# Redesigning a Minibinder against a HicB Family Antitoxin

The target is a type II toxin-antitoxin system HicB family antitoxin from Streptomyces (possibly one domain of it).

Target sequence: MKGEVTENNIYHAIATREDAHWVVAINDLPEGLVGVTQGRTWSEARKMAADVVALLLEIPEESFEVVMRPSDPEMADAIITAEKAKEEAELANKAAVEAMAAAARTLTRKATVRDAGSMLGVSHQYIAKLAPRGS

Starting binder sequence: MRYYLVSGPIEDAPKPYTVKSLKKAVKDYDEYEEVETMEEARELVRRVKKRYGITKKDPEYLAIVADD

Co-folded model of the target and the binder:
Amino acid sequence: MKGEVTENNIYHAIATREDAHWVVAINDLPEGLVGVTQGRTWSEARKMAADVVALLLEIPEESFEVVMRPSDPEMADAIITAEKAKEEAELANKAAVEAMAAAARTLTRKATVRDAGSMLGVSHQYIAKLAPRGS
Amino acid sequence: MRYYLVSGPIEDAPKPYTVKSLKKAVKDYDEYEEVETMEEARELVRRVKKRYGITKKDPEYLAIVADD
């Protein structure tokens, strides 16, 4: 049964360094479709892979993403580790912004915007932005 | 020449699927077309799928090698 909810179309690809090129094999294609390409740079190889997916599936380039990983496991592991750390940092930053806004609202109920800024280590203009009058 | 379309019975699909193995299949069997633009490639894919893939009577492979 086909899913009713639209989700991002993501196609995984594996890139292998061969001489002066990245040779790319595309995964997750329907049975009977094979996508292979190459490029001199990582960026070029990824773009070529996206072109091949669009051709094989007859879909617009903007309707999907290609996630490319090197076949070398040491390189792949390093990339995954760095990406995970970046995602965790991004989530932590979003949580901090939300917590700062909540603090700004709480503090300005009982203190001036200038004092709230000093208490939180930010400018009073930033406090005013986070806690507009009536918040 | 930018795009090579290779097709045939699914059991004949060259493995591993690499640019070299697919180009070798092209060279050895002459069962492909070469086109220079993506628009030409789209039209060619459509025609090949109508012949081999869309009917689904016999499983086929269809491979695109984008090169250069």

The structures and binding effects described here are all computed; none has been measured.

## 1. E36->K, A41->K and E60->F

Problem: The first mutant changes three binder residues: E36 in a loop, A41 in the second helix and E60 in the second strand. Two become lysine and one becomes phenylalanine. What happens to predicted binding?

Solution: The mutant comes out ahead in the prediction, and all three substitutions are carried forward. Residue 36 has no steady contact before or after. At position 41, alanine only packs against the target's L55; lysine keeps that and adds a salt bridge with the target's D51. E60 hardly meets the target's G32, whereas F60 pairs backbone to backbone with G32 and V34 and covers the target's L33 and L56. Opposite charges at 41 and a nonpolar ring at 60 plausibly help, but the whole pose also shifts, so no single substitution can take the credit.

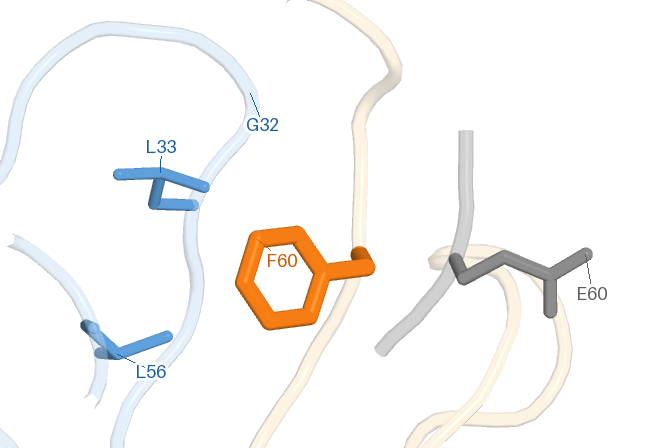
E60->F with the target's G32, L33 and L56; the old side chain is gray, the new one orange and the target's residues blue. Dashes in these pictures mark polar contacts in a single prediction; a bond that most other predictions lack is treated as absent in the text.

## 2. L5->V, K41->M and Y61->E

Problem: Starting from the best design so far, this mutant trims L5 in the first strand to valine, replaces the helical K41 with methionine and puts glutamate at Y61 in the second strand. Does the binder gain or lose?

Solution: The predicted effect is negative, and the best design so far stays as it was. M41 still packs on the target's L55 but gives up the salt bridge with D51, as an uncharged side chain must. V5 loses a slight contact with L55, while E61 stays against the target's V34. The pose moves too: the binder's M1 leaves the target's R40 and Y3 leaves E44, while I10 and K15 pick up new neighbors. The lost charge pairing may contribute, though three substitutions are mixed here.

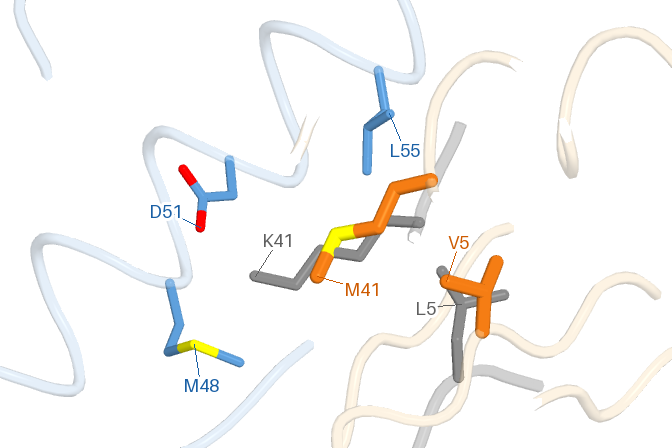
K41->M and L5->V with the target's M48, D51 and L55.

## 3. V19->Y, V45->L and L62->W

Problem: Here three nonpolar side chains grow: V19 in the first helix, V45 in the second helix and L62 in the second strand. Is bigger better?

Solution: This mutant comes out far behind in the prediction, so nothing is kept. W62 preserves the backbone pairing with the target's V34 and V36, but of the side-chain contacts with V52, L55 and L56 only the last remains. Y19 stops packing on the target's E18 and reaches Q38 instead, and L45 stays on L55 just as V45 did. One likely factor is size: the bulky tryptophan seems to fit this nonpolar patch less well than leucine.

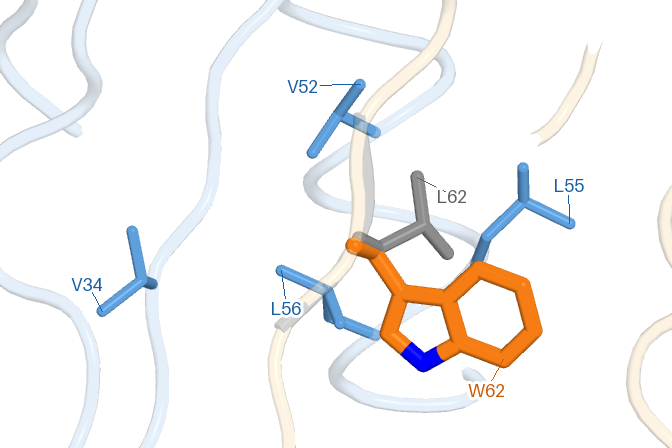
L62->W with the target's V34, V52, L55 and L56.

## 4. L5->Y, I10->V and A63->V

Problem: The next mutant places tyrosine at L5 in the first strand, shortens the loop residue I10 to valine and enlarges A63 in the second strand to valine. How does the prediction respond?

Solution: Strongly against it: the predicted effect is negative and large, and the best design so far is unchanged. Yet Y5 packs on the target's L55, which L5 hardly reached, and V10 remains on the target's V34. Only V63 loses ground, its contact with the target's V36 becoming marginal. Elsewhere the binder even gains contacts, including a hydrogen bond from R42 to the backbone of the target's I59. The contacts do not explain so large a drop.

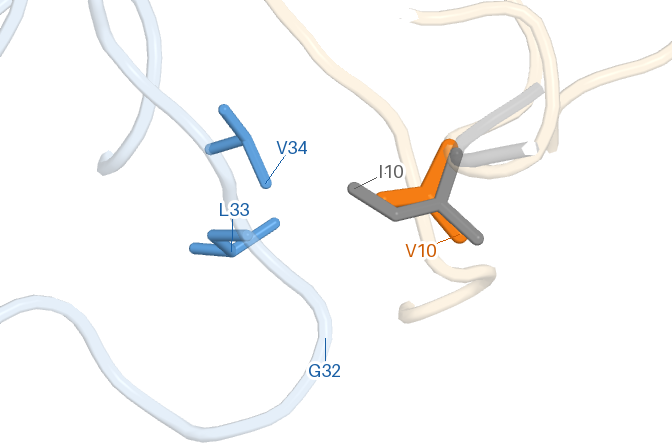
I10->V with the target's G32, L33 and V34.

## 5. A63->K and I64->M

Problem: Two neighbors in the second strand change together, A63 to lysine and I64 to methionine. Can this strand accept longer side chains?

Solution: Not in this pairing, which comes out far behind in the prediction and is dropped. K63 nearly loses the target's V36, against which A63 packs. M64 reaches the target's M48 and D51 as well as V52, but its backbone no longer pairs with Q38. The backbone hydrogen bond from the binder's V19 to the target's E18 also disappears. A charged lysine is a poor match for nonpolar V36, which may be part of the cost; the share due to methionine is unknown.

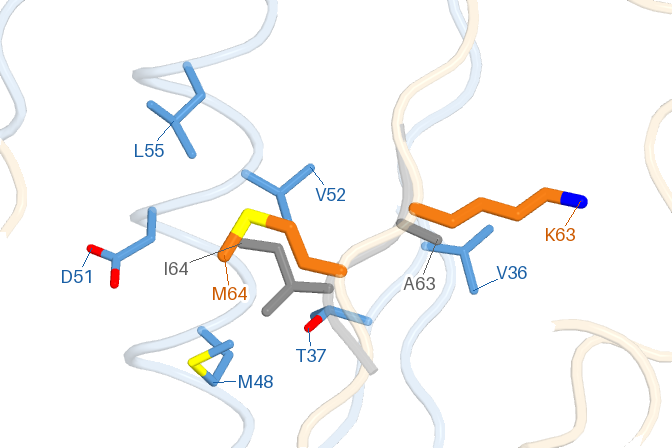
I64->M and A63->K with the target's V36, T37, M48, D51, V52 and L55.

## 6. M1->L and V65->T

Problem: This mutant swaps the first residue, M1, for leucine and gives V65 in the second strand a polar replacement, threonine. Does either end of the binder have room to improve?

Solution: The mutant comes out behind in the prediction, and the best design so far holds. L1 sits against the target's R40 just as M1 does. T65 appears to do more than V65, forming a hydrogen bond with the target's Q38 and packing on it. On contacts alone this should look harmless or better, so the reason for the decline lies outside what they show.

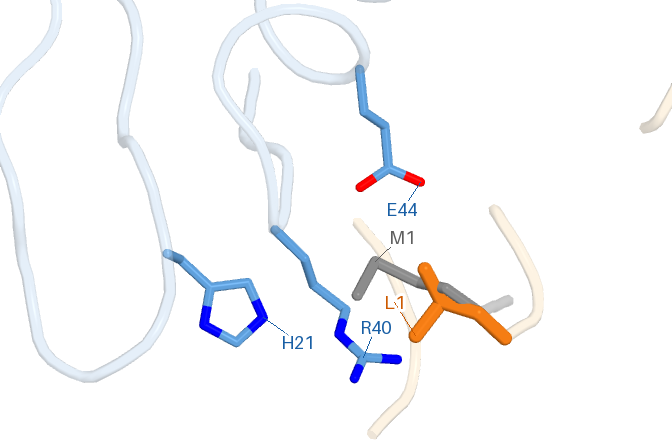
M1->L with the target's H21, R40 and E44.

## 7. K41->I and F60->G

Problem: Two positions from the first trial return. K41 in the second helix becomes isoleucine, and F60 in the second strand becomes glycine. What is the price, if any?

Solution: A large one: the predicted effect is strongly negative, and neither substitution is kept. I41 has no salt bridge with the target's D51 and hardly meets L55. G60 keeps its backbone pairing with the target's G32 and V34 but no longer covers L33 and L56. The binder's K49 gains hydrogen bonds to the backbone of the target's L55 and L56, while M1 and Y3 lose their contacts with R40 and E44. Missing charge at 41 and missing bulk at 60 both fit the result, and the trial cannot separate them.

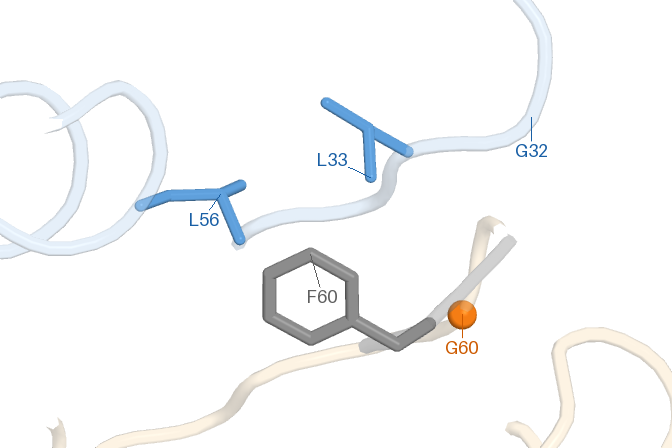
F60->G with the target's G32, L33 and L56.

## 8. V19->G and I64->V

Problem: Now two side chains shrink, V19 in the first helix to glycine and I64 in the second strand to valine. Do such small cuts matter?

Solution: Together they do, leaving the mutant far behind in the prediction and the best design so far in place. G19 retains its backbone hydrogen bond to the target's E18 but loses the packing on E18 and H21, since glycine has no side chain to offer. V64 keeps every contact of I64, with V36, T37, Q38 and V52 of the target. The binder's Y3 also stops packing on E44. These losses point the right way but look modest beside the size of the drop.

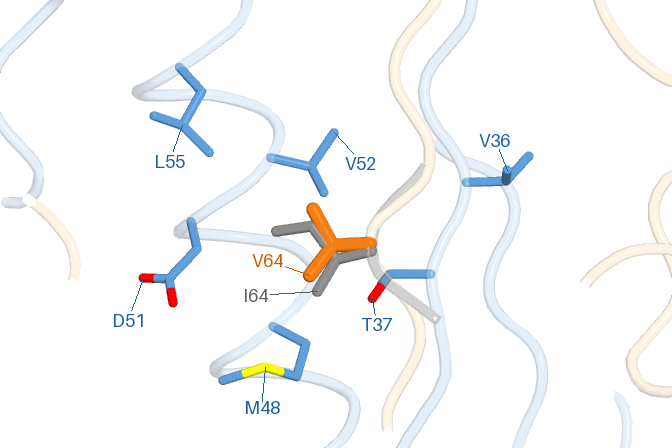
I64->V with the target's V36, T37, M48, D51, V52 and L55.

## 9. L22->S, R42->P and A66->R

Problem: This mutant touches three parts of the binder: L22 in the first helix becomes serine, R42 in the second helix becomes proline, and A66 in the second strand becomes arginine. Does the interface survive?

Solution: The mutant comes out far behind, and the prediction offers no binding arrangement reliable enough to read new contacts from. What is at stake is clear from the best design so far: L22 packs on the target's V36 and Q38, R42 on L55, and A66 packs on Q38 and makes a backbone hydrogen bond to it. Small, polar serine is probably a weak substitute for leucine against V36, though any of the three could be responsible.

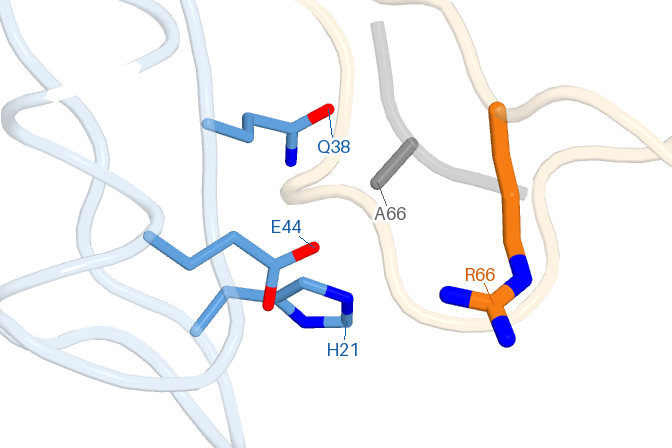
A66->R, laid onto the earlier design's pose, with the target's H21, Q38 and E44.

## 10. D12->E and V26->I

Problem: D12 in a loop and V26 in the first helix each gain a little length, as glutamate and isoleucine. Can such mild substitutions shift the prediction?

Solution: They can. The mutant comes out ahead, and both substitutions are carried forward. Neither residue has a steady contact with the target, before or after. Changes appear around them instead: the binder's V19 moves from the target's E18 to V23, K23 forms a hydrogen bond with Q38, and I64 adds M48, while Y17 lets go of V36. With gains and losses so mixed, the contacts give no firm reason for the improvement.

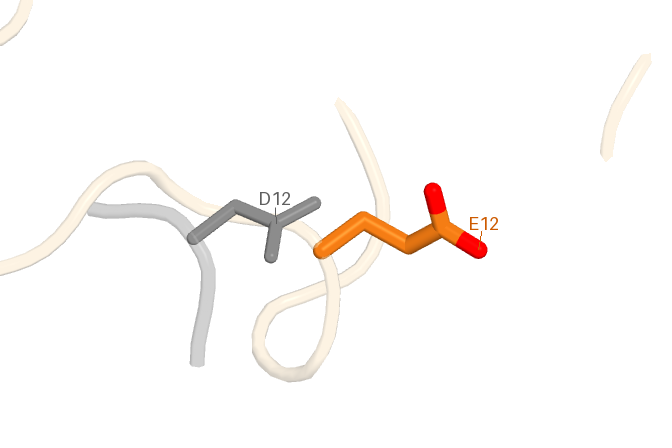
D12->E, with no target residue close enough to be drawn.

## 11. Y17->N and I64->G

Problem: Y17 in a loop becomes asparagine, and I64 in the second strand becomes glycine. What remains when both side chains are cut back?

Solution: Very little, by this estimate: the predicted effect is strongly negative, and the model settles on no trustworthy pose. In the best design so far, Y17 packs on the target's V34 and I64 on M48 and V52, with the backbone of I64 also bonding to V36 and T37. Glycine removes the nonpolar side chain that covers M48 and V52, a plausible cause, but the change at Y17 is not tested apart from it.

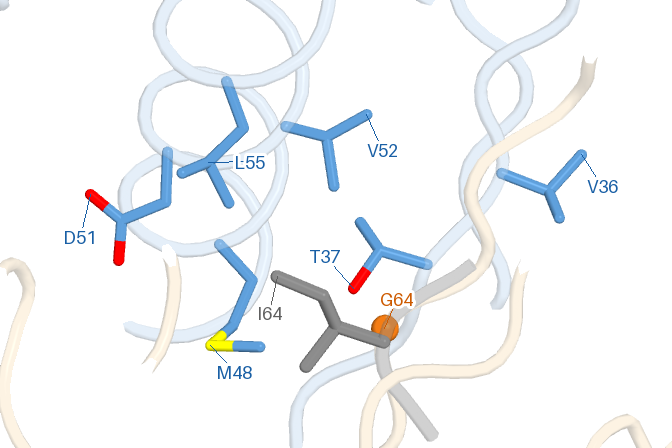
I64->G with the target's V36, T37, M48, D51, V52 and L55.

## 12. K23->Y and V65->T

Problem: In the first helix K23 becomes tyrosine, and in the second strand V65 again becomes threonine. Does the new partner change the story?

Solution: The mutant still comes out behind, and the best design so far stands. K23 loses its hydrogen bond with the target's Q38, and Y23 finds no steady contact to replace it. T65 also has none, unlike in the earlier trial. The neighboring A66 drops its backbone hydrogen bond and its packing on Q38. The loss of polar contacts around Q38 is a reasonable suspect.

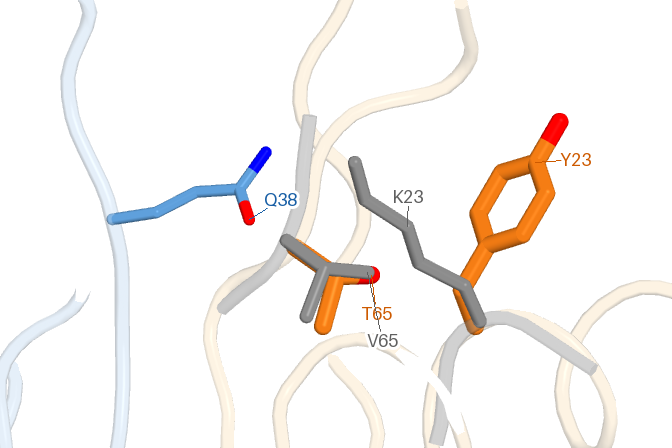
K23->Y and V65->T with the target's Q38.

## 13. R42->H, I64->V and A66->F

Problem: This mutant turns R42 in the second helix into histidine, and I64 and A66 in the second strand into valine and phenylalanine. Is the combination tolerated?

Solution: It is not; the mutant comes out far behind, again without a pose that can be relied on. Before the change, R42 packs on the target's L55 and forms a salt bridge with E61, I64 packs on M48 and V52, and A66 sits on Q38. Phenylalanine is much larger than alanine and may not fit beside Q38, but the blame cannot be divided among the three.

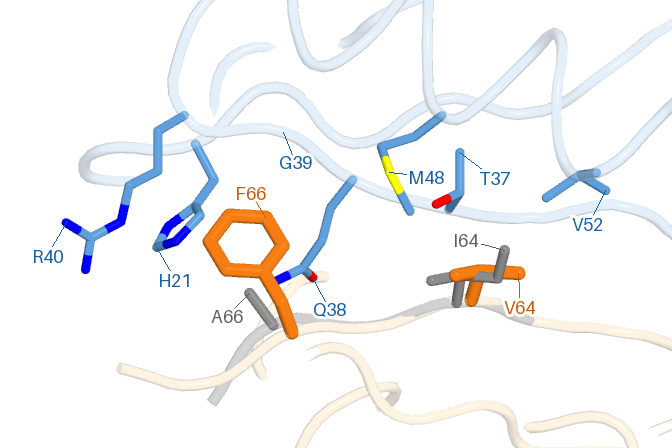
I64->V and A66->F with the target's H21, T37, Q38, G39, R40, M48 and V52.

## 14. A63->V and D68->E

Problem: A63 in the second strand becomes valine, and the last residue, D68, becomes the slightly longer glutamate. Do these additions pay?

Solution: The mutant comes out behind in the prediction, so neither is kept. That is surprising on contacts alone. V63 packs on the target's V36, which A63 hardly meets, and E68 gains a hydrogen bond with H21 and a salt bridge with R40. The only listed loss is the binder's M38 leaving the target's A54. More contacts do not guarantee a better prediction, and here they leave the result unexplained.

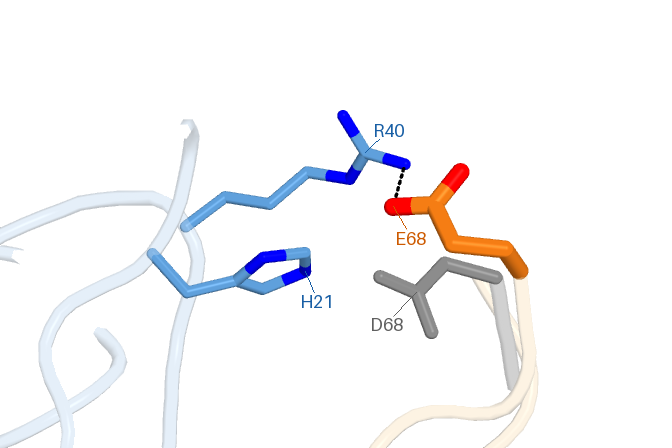
D68->E with the target's H21 and R40.

## 15. I10->E, K56->E and I64->W

Problem: Two loop residues, I10 and K56, become glutamate, while I64 in the second strand becomes tryptophan. How does the interface take added negative charge and a large ring?

Solution: Badly: the predicted effect is negative and large. E10 stays against the target's V34, but E56 loses the contact K56 has with E58, as might be expected when two negative charges face each other. W64 keeps its backbone bonds and its packing on M48 but loses V52. Contacts made by the binder's Y3, V19 and K23 also go. The best design so far is retained, and the separate costs stay unknown.

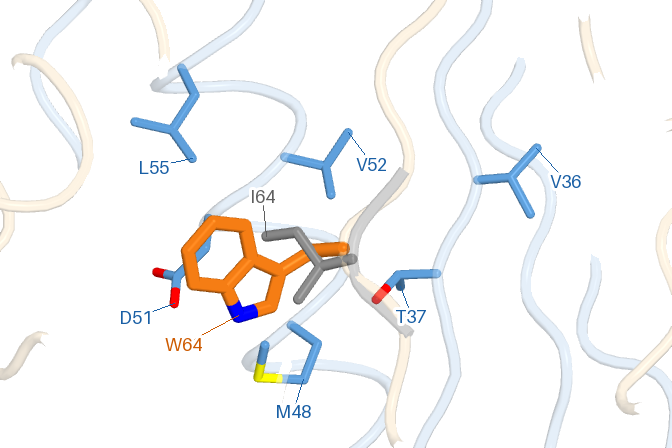
I64->W with the target's V36, T37, M48, D51, V52 and L55.

## 16. V19->S and Y32->F

Problem: V19 in the first helix becomes serine, and Y32 in a loop loses its hydroxyl group as phenylalanine. Which way does the prediction move?

Solution: Upward. The mutant comes out ahead, and both substitutions are carried forward. V19 packs on the target's V23 and T37; S19 instead forms hydrogen bonds with E18 and Q38, regains the backbone hydrogen bond to E18 and packs there. Residue 32 has no steady contact either way. The binder's Y17 and L22 also settle on V36, although K23 loses Q38. A small polar side chain suits the polar pair E18 and Q38, which may help, but Y32->F is not ruled out as a contributor.

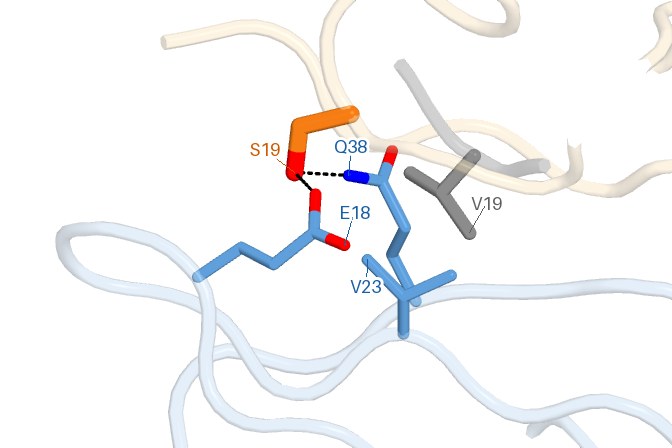
V19->S with the target's E18, V23 and Q38.

## 17. R42->N, F60->I and L62->N

Problem: R42 in the second helix and L62 in the second strand become asparagine, and F60, also in that strand, becomes isoleucine. Can the binder still hold its place?

Solution: The prediction says no: the mutant comes out far behind, with no dependable pose. In the best design so far, R42 forms a salt bridge with the target's E61, F60 packs on L56, and L62 packs on V52, L55 and L56. Polar asparagine is a poor partner for that last nonpolar group, a likely but unisolated part of the failure.

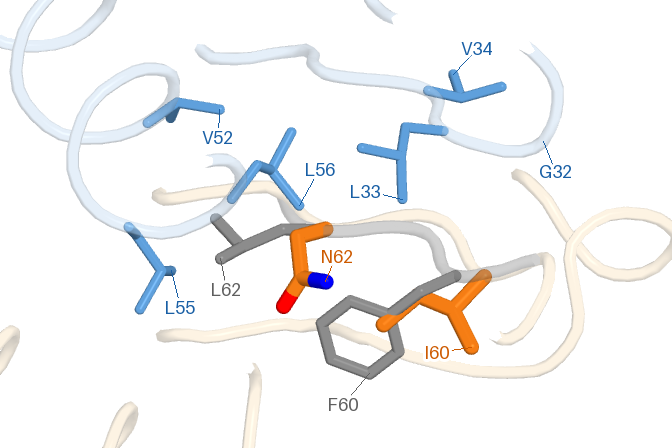
L62->N and F60->I with the target's G32, L33, V34, V52, L55 and L56.

## 18. Y3->I and D58->E

Problem: Y3 in the first strand becomes isoleucine, and D58 in a loop becomes glutamate. Is a nonpolar side chain enough at position 3?

Solution: Apparently not, since the predicted effect is strongly negative and the best design so far remains. Y3 forms a hydrogen bond with the target's E44 and packs on E44 and M48; I3 keeps only M48, having no polar group to offer E44. D58 gives up a marginal contact with L33. New contacts by the binder's M1, V45 and F60 do not make up the difference. The loss at E44 is the clearest candidate.

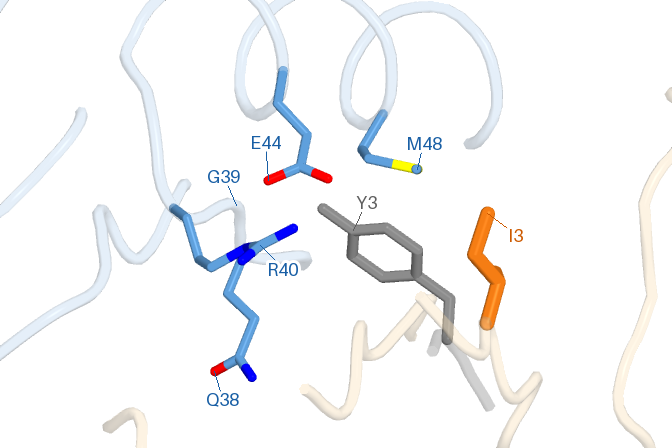
Y3->I with the target's Q38, G39, R40, E44 and M48.

## 19. S19->N and F60->Y

Problem: S19 in the first helix becomes asparagine, and F60 in the second strand becomes tyrosine. Both are close relatives of what they replace. Does the prediction notice?

Solution: Hardly: the mutant comes out level, and the best design so far stays. N19 keeps its backbone hydrogen bond to the target's E18 and a hydrogen bond with Q38, trading the one its side chain makes with E18 for one with D19. Y60 keeps its backbone pairing and L56, and adds L33, while the binder's A66 stops packing on Q38. The similar polarity at 19 and the aromatic ring kept at 60 fit a neutral result.

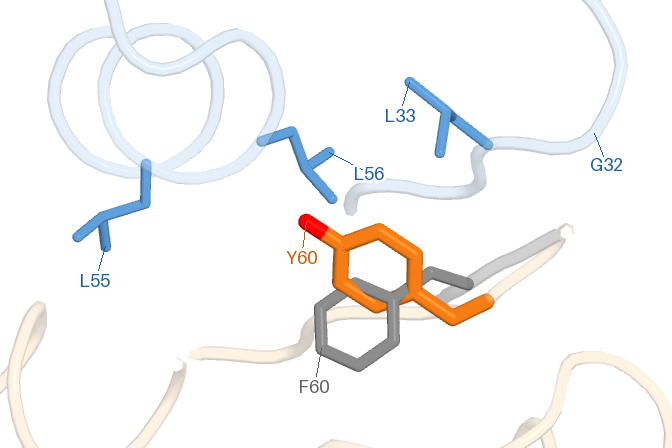
F60->Y with the target's G32, L33, L55 and L56.

## The overall best design

The overall best is the mutant that brought in V19->S and Y32->F, on top of E36->K, A41->K, E60->F, D12->E and V26->I. It comes out far ahead of the starting design in the prediction.

Final binder sequence: MRYYLVSGPIEEAPKPYTSKSLKKAIKDYDEFEEVKTMEEKRELVRRVKKRYGITKKDPFYLAIVADD

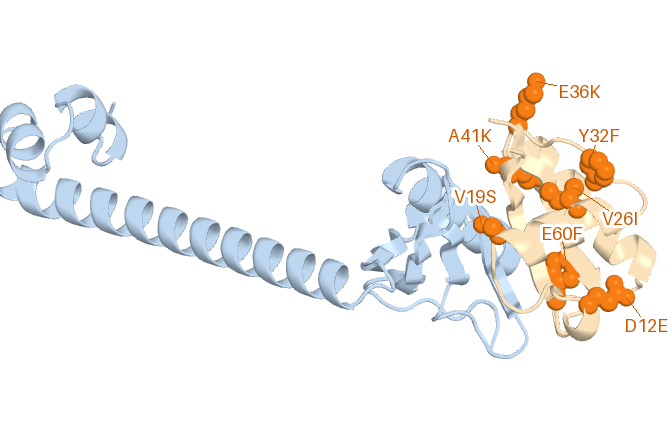
The whole final complex, with the target pale blue, the binder pale orange and the side chains that differ from the start shown as orange spheres.

## What this target wants from a binder

The predictions favor a binder whose second strand pairs with the target's strand from G32 to Q38. Within it, L62 and I64 call for nonpolar side chains of moderate size, facing the target's V52, L55 and L56. Every mutant that alters either one falls far behind, though always with other substitutions alongside. Position 60 favors an aromatic ring: phenylalanine and tyrosine both do well, while the mutants with glycine or isoleucine do not. A63 and A66 seem best left small.

On the second helix, the predictions favor lysine at 41, near the target's D51, and arginine at 42, near E61. Mutants with an uncharged, nonpolar residue at 41, or with proline, histidine or asparagine at 42, all come out behind. On the first helix, position 19 favors a small polar side chain beside E18 and Q38, and L22 should probably stay nonpolar against V36. In the first strand, Y3 appears valuable for its polar contact with E44.

What to avoid, then, is polar or oversized side chains in the nonpolar patch, lost positive charge near D51 and E61, and negative charge near E58. These lessons keep their doubt, because each mutant combines substitutions. Some gains also come with residues that never touch the target, and some added contacts accompany a worse prediction, so a contact list is a guide to this interface, not a verdict.